# Side-chain replacements in a minibinder against a bacterial methyltransferase type 11 domain-containing protein

The site on this bacterial methyltransferase type 11 domain-containing protein is largely nonpolar. Its aromatic, aliphatic and proline residues offer much surface to bury, but apart from arginine and tryptophan its side chains provide little hydrogen bonding to orient a partner. Here that partner is a three-helix minibinder of 63 residues.

Target sequence: MMSVKLKLLPIEQYKGVNDLDPIKYYYWPIFGGMYRRRVELALEQCTGGEKVLEVGFGTGLAFPNLHDHYKEIHGLDLTADIEAVKSVFEPIGIPLFLKKGDVLNMPYEDNYFDTVLLISILEHLKPKKLEQAYTEVKRVLKPGGQMVYGTPVEKPFMVFMFRLLGHNIRDEHFSTEKEIATAAYQAFSNGKVIEMKSTPPIAGTVYTVGNFIK

Starting binder: MTKAEWLAMLEKAMARAVKAETKEDLAEVRSMGRDLVDAYDEMGSDDEELRTYAAYTRFMLKQ

The predicted pose of the binder on its target:
Amino acid sequence: MMSVKLKLLPIEQYKGVNDLDPIKYYYWPIFGGMYRRRVELALEQCTGGEKVLEVGFGTGLAFPNLHDHYKEIHGLDLTADIEAVKSVFEPIGIPLFLKKGDVLNMPYEDNYFDTVLLISILEHLKPKKLEQAYTEVKRVLKPGGQMVYGTPVEKPFMVFMFRLLGHNIRDEHFSTEKEIATAAYQAFSNGKVIEMKSTPPIAGTVYTVGNFIK
Amino acid sequence: MTKAEWLAMLEKAMARAVKAETKEDLAEVRSMGRDLVDAYDEMGSDDEELRTYAAYTRFMLKQ
């Protein structure tokens, strides 16, 4: 896919679905474009197929775009309200196969998915857990299947912006984008990482997207 | 105030934000953000870099 626009539903359709997902940022006129671009860049790497798994699907913001390119959308999340998410998308013709679970021990058979997508998830794992996560991702991927991930680069200006919002960004980010990429290159023999610059480019690289082939 | 001086204020604000842990720290970061916006407005600068930083800071302070 050469260019992707995130297919956002009206924000009110997501009311009460996931209080932990800061979905409102995606709709903001200045900051929102950069936030949407992070997801769009990851989706641009997805090659389509029969089955996609999104790990950490949260509110399900990517599901309308995934529906265009995959026959089955599967989701795995530790905390998401599965029925609330389904109630948003199934009535508009997007059937979902959602489970609660942990990327470190996924409830799927070997060689099942064409694509595993992880948007803003891997940074929440300690570096020593990345190998275990990649082993599981690799296990559930078909041969020739892809892992696509997106992860933030912690820049001082971005930290400053979040502090102005009153966010206490706790030490929930345990792995850097470099640690995530290094571990991915070790687990997968074939892949690449793409950098996203801030818009305008005053903070340099603020997000990276990995695309790795089993 | 010069562009270099304003950018030094911004660097100081960013450094404080990185180290912020308490509610008092966050209040200080917000105060530094307001100072940056006020200083930019007083400069009357049309510098694109300064305008961009100030616009982001102003927007976040209003949320």

All structures and effects described here come from structure prediction, and binding has not been measured. Each design is built from and compared with the reference, meaning the best design so far. Replacement positions always belong to the binder.

## A to E at position 20

Replacing A with E at position 20 is predicted to be harmless but no improvement. This loop alanine only grazes target R163, and glutamate, despite its complementary charge, finds no stable partner. Elsewhere, the backbone of binder V18 gains a hydrogen bond to target R170, while binder T57 leaves target F160. The starting binder remains the reference.

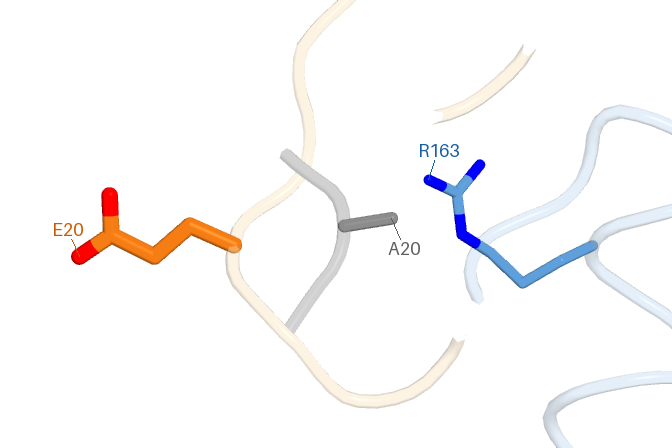
A to E at position 20 beside target R163, with the old side chain in gray, the new in orange and the target in blue. Only one of the repeated predictions is pictured each time, with dashes for its possible hydrogen bonds; a bond that most other predictions lack is treated as absent in the text.

## T to L at position 52, F to E at position 59 and Q to N at position 63

Together, T to L at position 52, F to E at position 59 and Q to N at position 63 are predicted to be helpful. In helix 3, residue 52 shifts its packing from target P200 and I202 to T199 and P200. Terminal residue 63 keeps target W28 but loses L165.

Where binder F59 rests on target W28 and P29, E59 lies against W28 and I30 and hydrogen-bonds to the backbone of I30 and F31. A carboxylate can accept bonds from backbone amides even among nonpolar side chains, although this design alone cannot assign credit. All three replacements are carried forward.

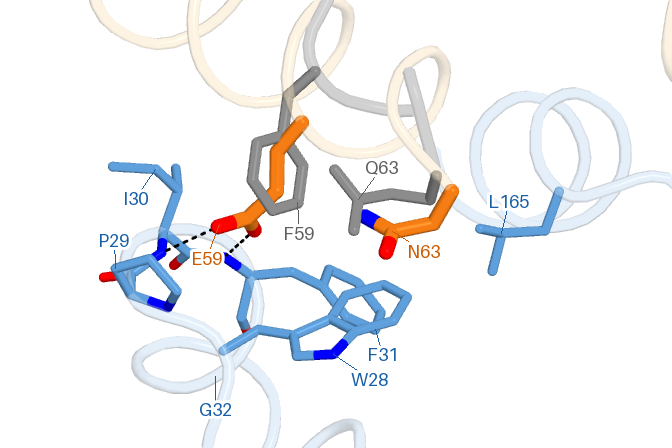
F to E at position 59 and Q to N at position 63, with target W28, P29, I30, F31 and L165.

## V to F at position 18, R to F at position 30 and G to L at position 33

The design combining V to F at position 18, R to F at position 30 and G to L at position 33 is far inferior by the score. In the reference, V18 of helix 1 meets target P156 and V159. In helix 2, R30 packs against target L164 and bonds to its backbone, while G33 lightly touches target F160 and L164. The variant cannot be placed reliably on the target. Crowding is plausible, but no single replacement can be blamed, and none is kept.

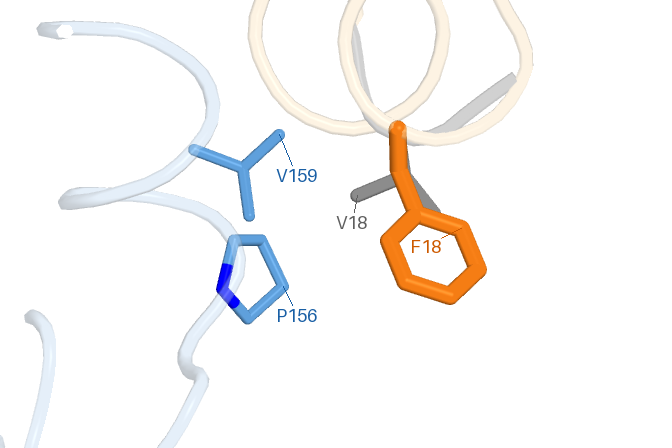
V to F at position 18, with the variant superposed on the reference pose near target P156 and V159.

## M to H at position 14, E to D at position 49 and Y to F at position 53

With M to H at position 14, E to D at position 49 and Y to F at position 53, the design is comparable by the score. H14 in helix 1 preserves methionine's contacts with target P156, F157 and F160. In helix 3, the shorter D49 retains target P200 but not I202. Binder F53 still packs against target F157, P200 and I202, but without a hydroxyl it loses the bond to the A203 backbone. That bond appears dispensable in this combination, and the reference stands.

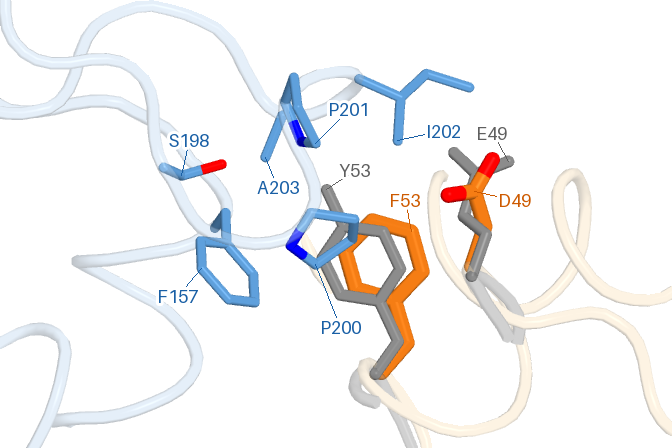
Y to F at position 53 and E to D at position 49, with target F157, P200, I202 and A203.

## R to K at position 16

Changing R to K at position 16 is expected to give a stronger binder. Neither cationic side chain makes a persistent target contact from this helix 1 position, and the only interface change is that binder L52 leaves target T199. The contacts do not explain the gain. K16 joins the reference.

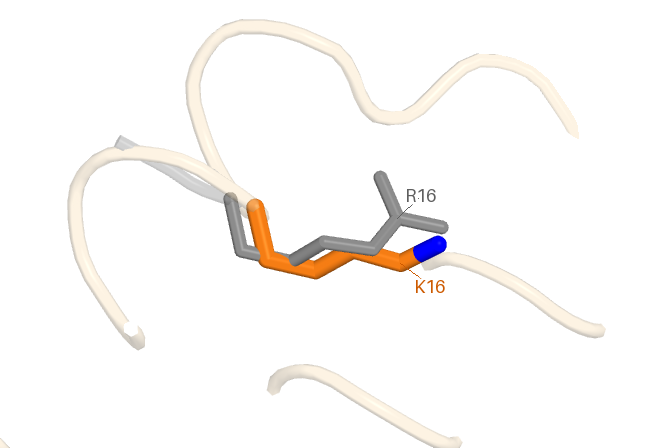
R to K at position 16, with no target residue near enough to show.

## E to F at position 59

The reversion of E to F at position 59 is predicted to be very harmful. Phenylalanine returns to target W28 and P29, giving up glutamate's hydrogen bonds to the backbone of I30 and F31. This isolates one of the earlier combined replacements and suggests that satisfying the backbone here is worth more than adding an aromatic surface. E59 stays.

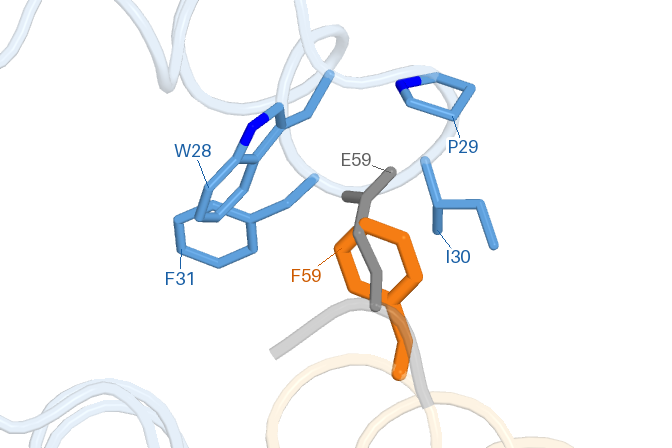
E to F at position 59, with target W28, P29, I30 and F31.

## G to E at position 33

A much weaker binder is expected from G to E at position 33. The helix 2 glycine sits just within reach of target F160 and L164, and with glutamate no dependable binding arrangement emerges. Probably there is too little room, or too nonpolar an environment, for a charged side chain. Glycine is retained.

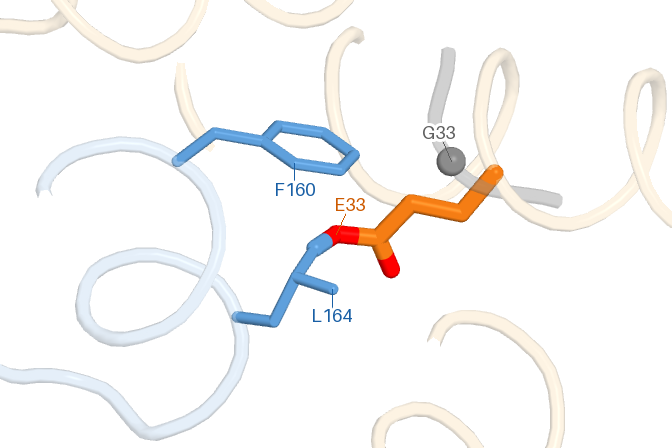
G to E at position 33, near target F160 and L164.

## Y to R at position 56

Replacing Y with R at position 56 makes the design far inferior by the score. From helix 3, tyrosine contacts target I30, F31, M34, F157, M161, T199 and P200. Arginine keeps the hydrogen bond to the T199 backbone but packs only against M34 and F157. The ring's broad nonpolar fit therefore seems to matter beyond that bond, and Y56 is kept.

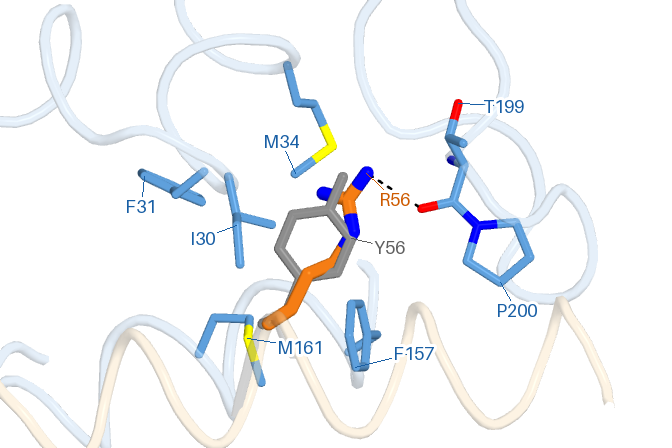
Y to R at position 56, among target I30, F31, M34, F157, M161, T199 and P200.

## A to F at position 55

A to F at position 55 is predicted to be strongly harmful. Either residue only brushes target I30 from helix 3. However, neighbouring binder Y56 loses target M34, M161 and its bond to the T199 backbone, while gaining I202. The added bulk may act indirectly by unseating the tyrosine. The replacement is dropped.

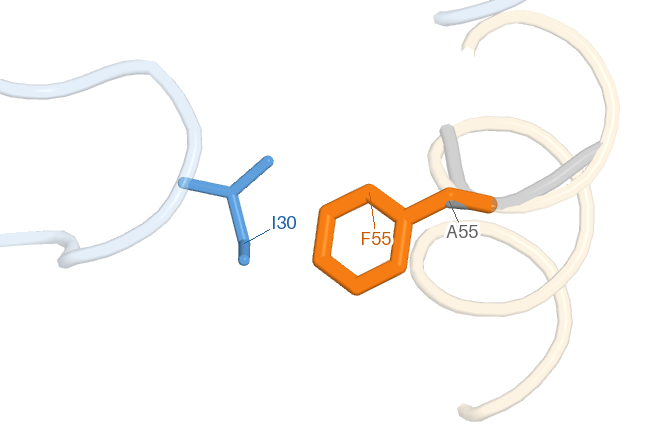
A to F at position 55 near target I30, with the reference binder superposed on the new pose.

## T to S at position 22

The replacement of T with S at position 22 is predicted to be harmless. Neither small hydroxyl residue engages the target steadily from this loop. Binder N63 picks up target L165 without evident benefit, and the reference is unchanged.

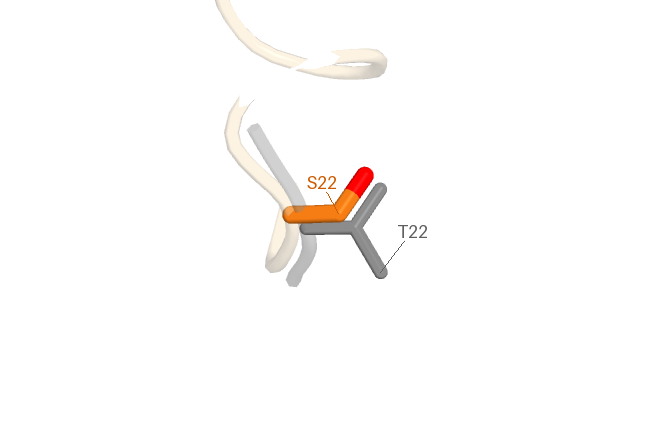
T to S at position 22, too far from the target for any of its residues to appear.

## Y to L at position 53

Y to L at position 53 leaves the design about level by the score. Leucine maintains packing with target F157 and P200 but gives up packing with I202 and the hydrogen bonds to the I202 and A203 backbone. Neither ring nor hydroxyl appears essential, though the reference keeps tyrosine.

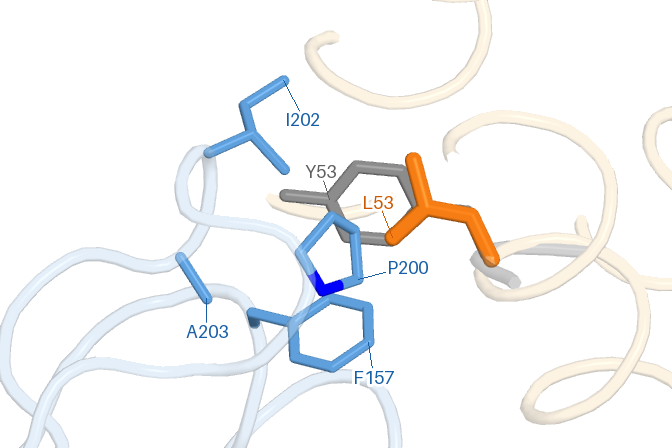
Y to L at position 53, with target F157, P200, I202 and A203.

## Y to T at position 53

With Y to T at position 53, the design is superior by the score. Threonine only skims target F157, P200 and I202 and lacks tyrosine's backbone bonds. Meanwhile, binder L10, A17 and E49 gain target I202, V159 and P201, respectively, and binder L52 loses P200. Since leucine, and phenylalanine in combination, change little, a still smaller residue may let the surrounding helices settle against the target. T53 is carried forward.

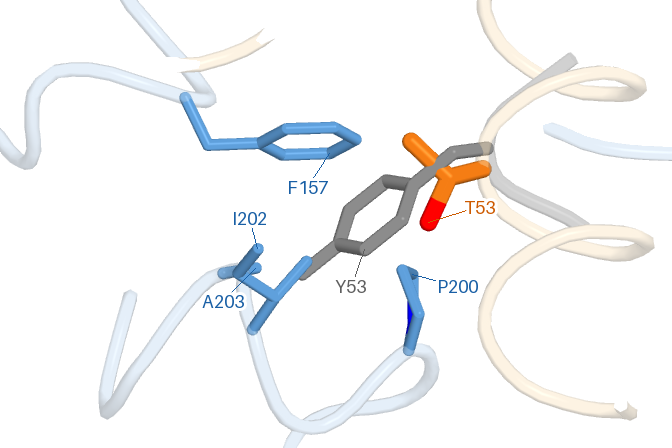
Y to T at position 53, with target F157, P200, I202 and A203.

## E to F at position 49

The design with E to F at position 49 is expected to be a weaker binder. In the reference, glutamate lies against target P201 and I202 and hydrogen-bonds to the I202 backbone. Phenylalanine adds target P200 but cannot form that bond, and binder Y56 loses target F157. The extra packing apparently fails to compensate, so E49 remains.

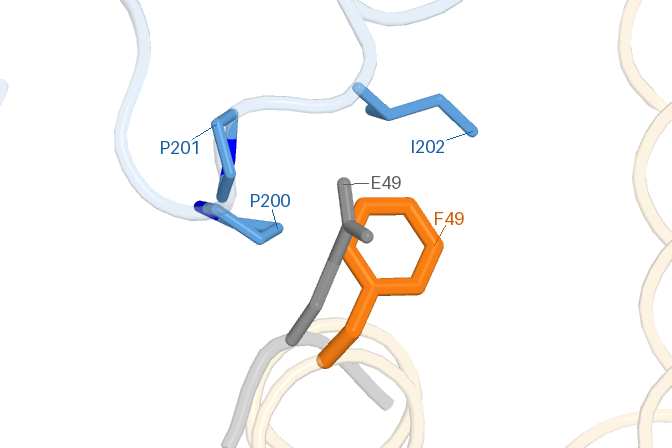
E to F at position 49, with target P200, P201 and I202.

## A to W at position 17

Exchanging A for W at position 17 is predicted to be severely harmful. This helix 1 alanine nestles against target V159, F160 and R163, and its backbone bonds to R163. The tryptophan variant has no reliable placement, suggesting that an indole cannot fit where the chains approach so closely. Alanine stays.

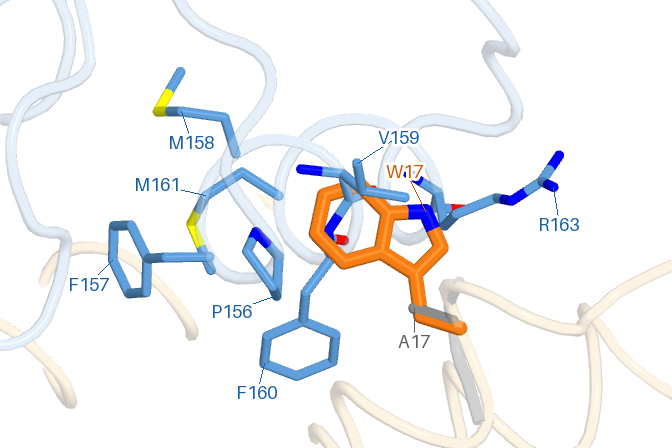
A to W at position 17, with the variant superposed on the reference pose near target P156, V159, F160 and R163.

## E to Y at position 49

E to Y at position 49 yields a design that is inferior by the score. Tyrosine keeps target P201 and I202, but its hydroxyl does not reproduce the bond to the I202 backbone, and binder A55 loses target I30. As with phenylalanine, trading that polar contact for a ring seems unfavorable. The replacement is not adopted.

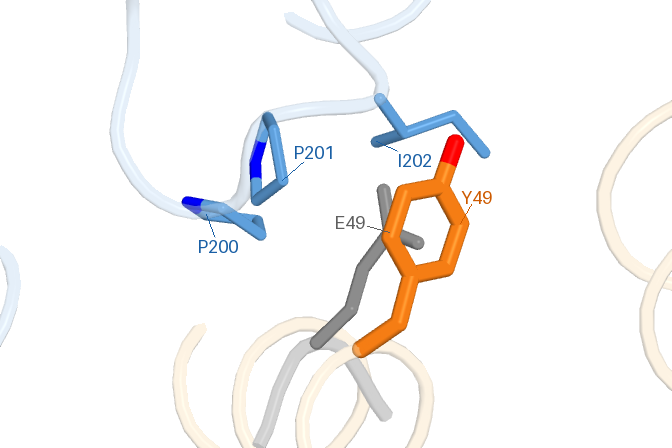
E to Y at position 49, with target P200, P201 and I202.

## The final design and what the predictions favor

The best design is far superior to the start by the score. It carries R to K at position 16, T to L at position 52, Y to T at position 53, F to E at position 59 and Q to N at position 63.

Final binder: MTKAEWLAMLEKAMAKAVKAETKEDLAEVRSMGRDLVDAYDEMGSDDEELRLTAAYTREMLKN

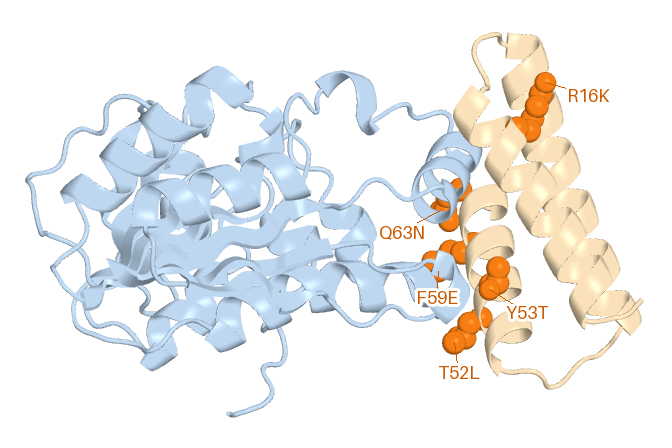
The final complex, with the target in pale blue, the binder in pale orange and side chains that differ from the start as orange spheres.

The predictions favor a nonpolar core flanked by hydrogen bonds to the target backbone. Binder L10, A13, M14, A17, V29 and L36 surround target F160, while binder M60 covers target W28, F31, M161, L164 and L165. Aromatic Y56 of the binder bridges the target's helices and its loop at T199. Glutamates at positions 59 and 49, which bond to the target backbone, are preferred over the aromatic residues tried there.

Small residues are favored at positions 17, 33 and 55, as are threonine at 53 and, for unclear reasons, lysine at 16. The predictions argue against bulk where the chains meet closely, charge at positions 33 and 56, and exchanging either glutamate's backbone bonding for more hydrophobic surface.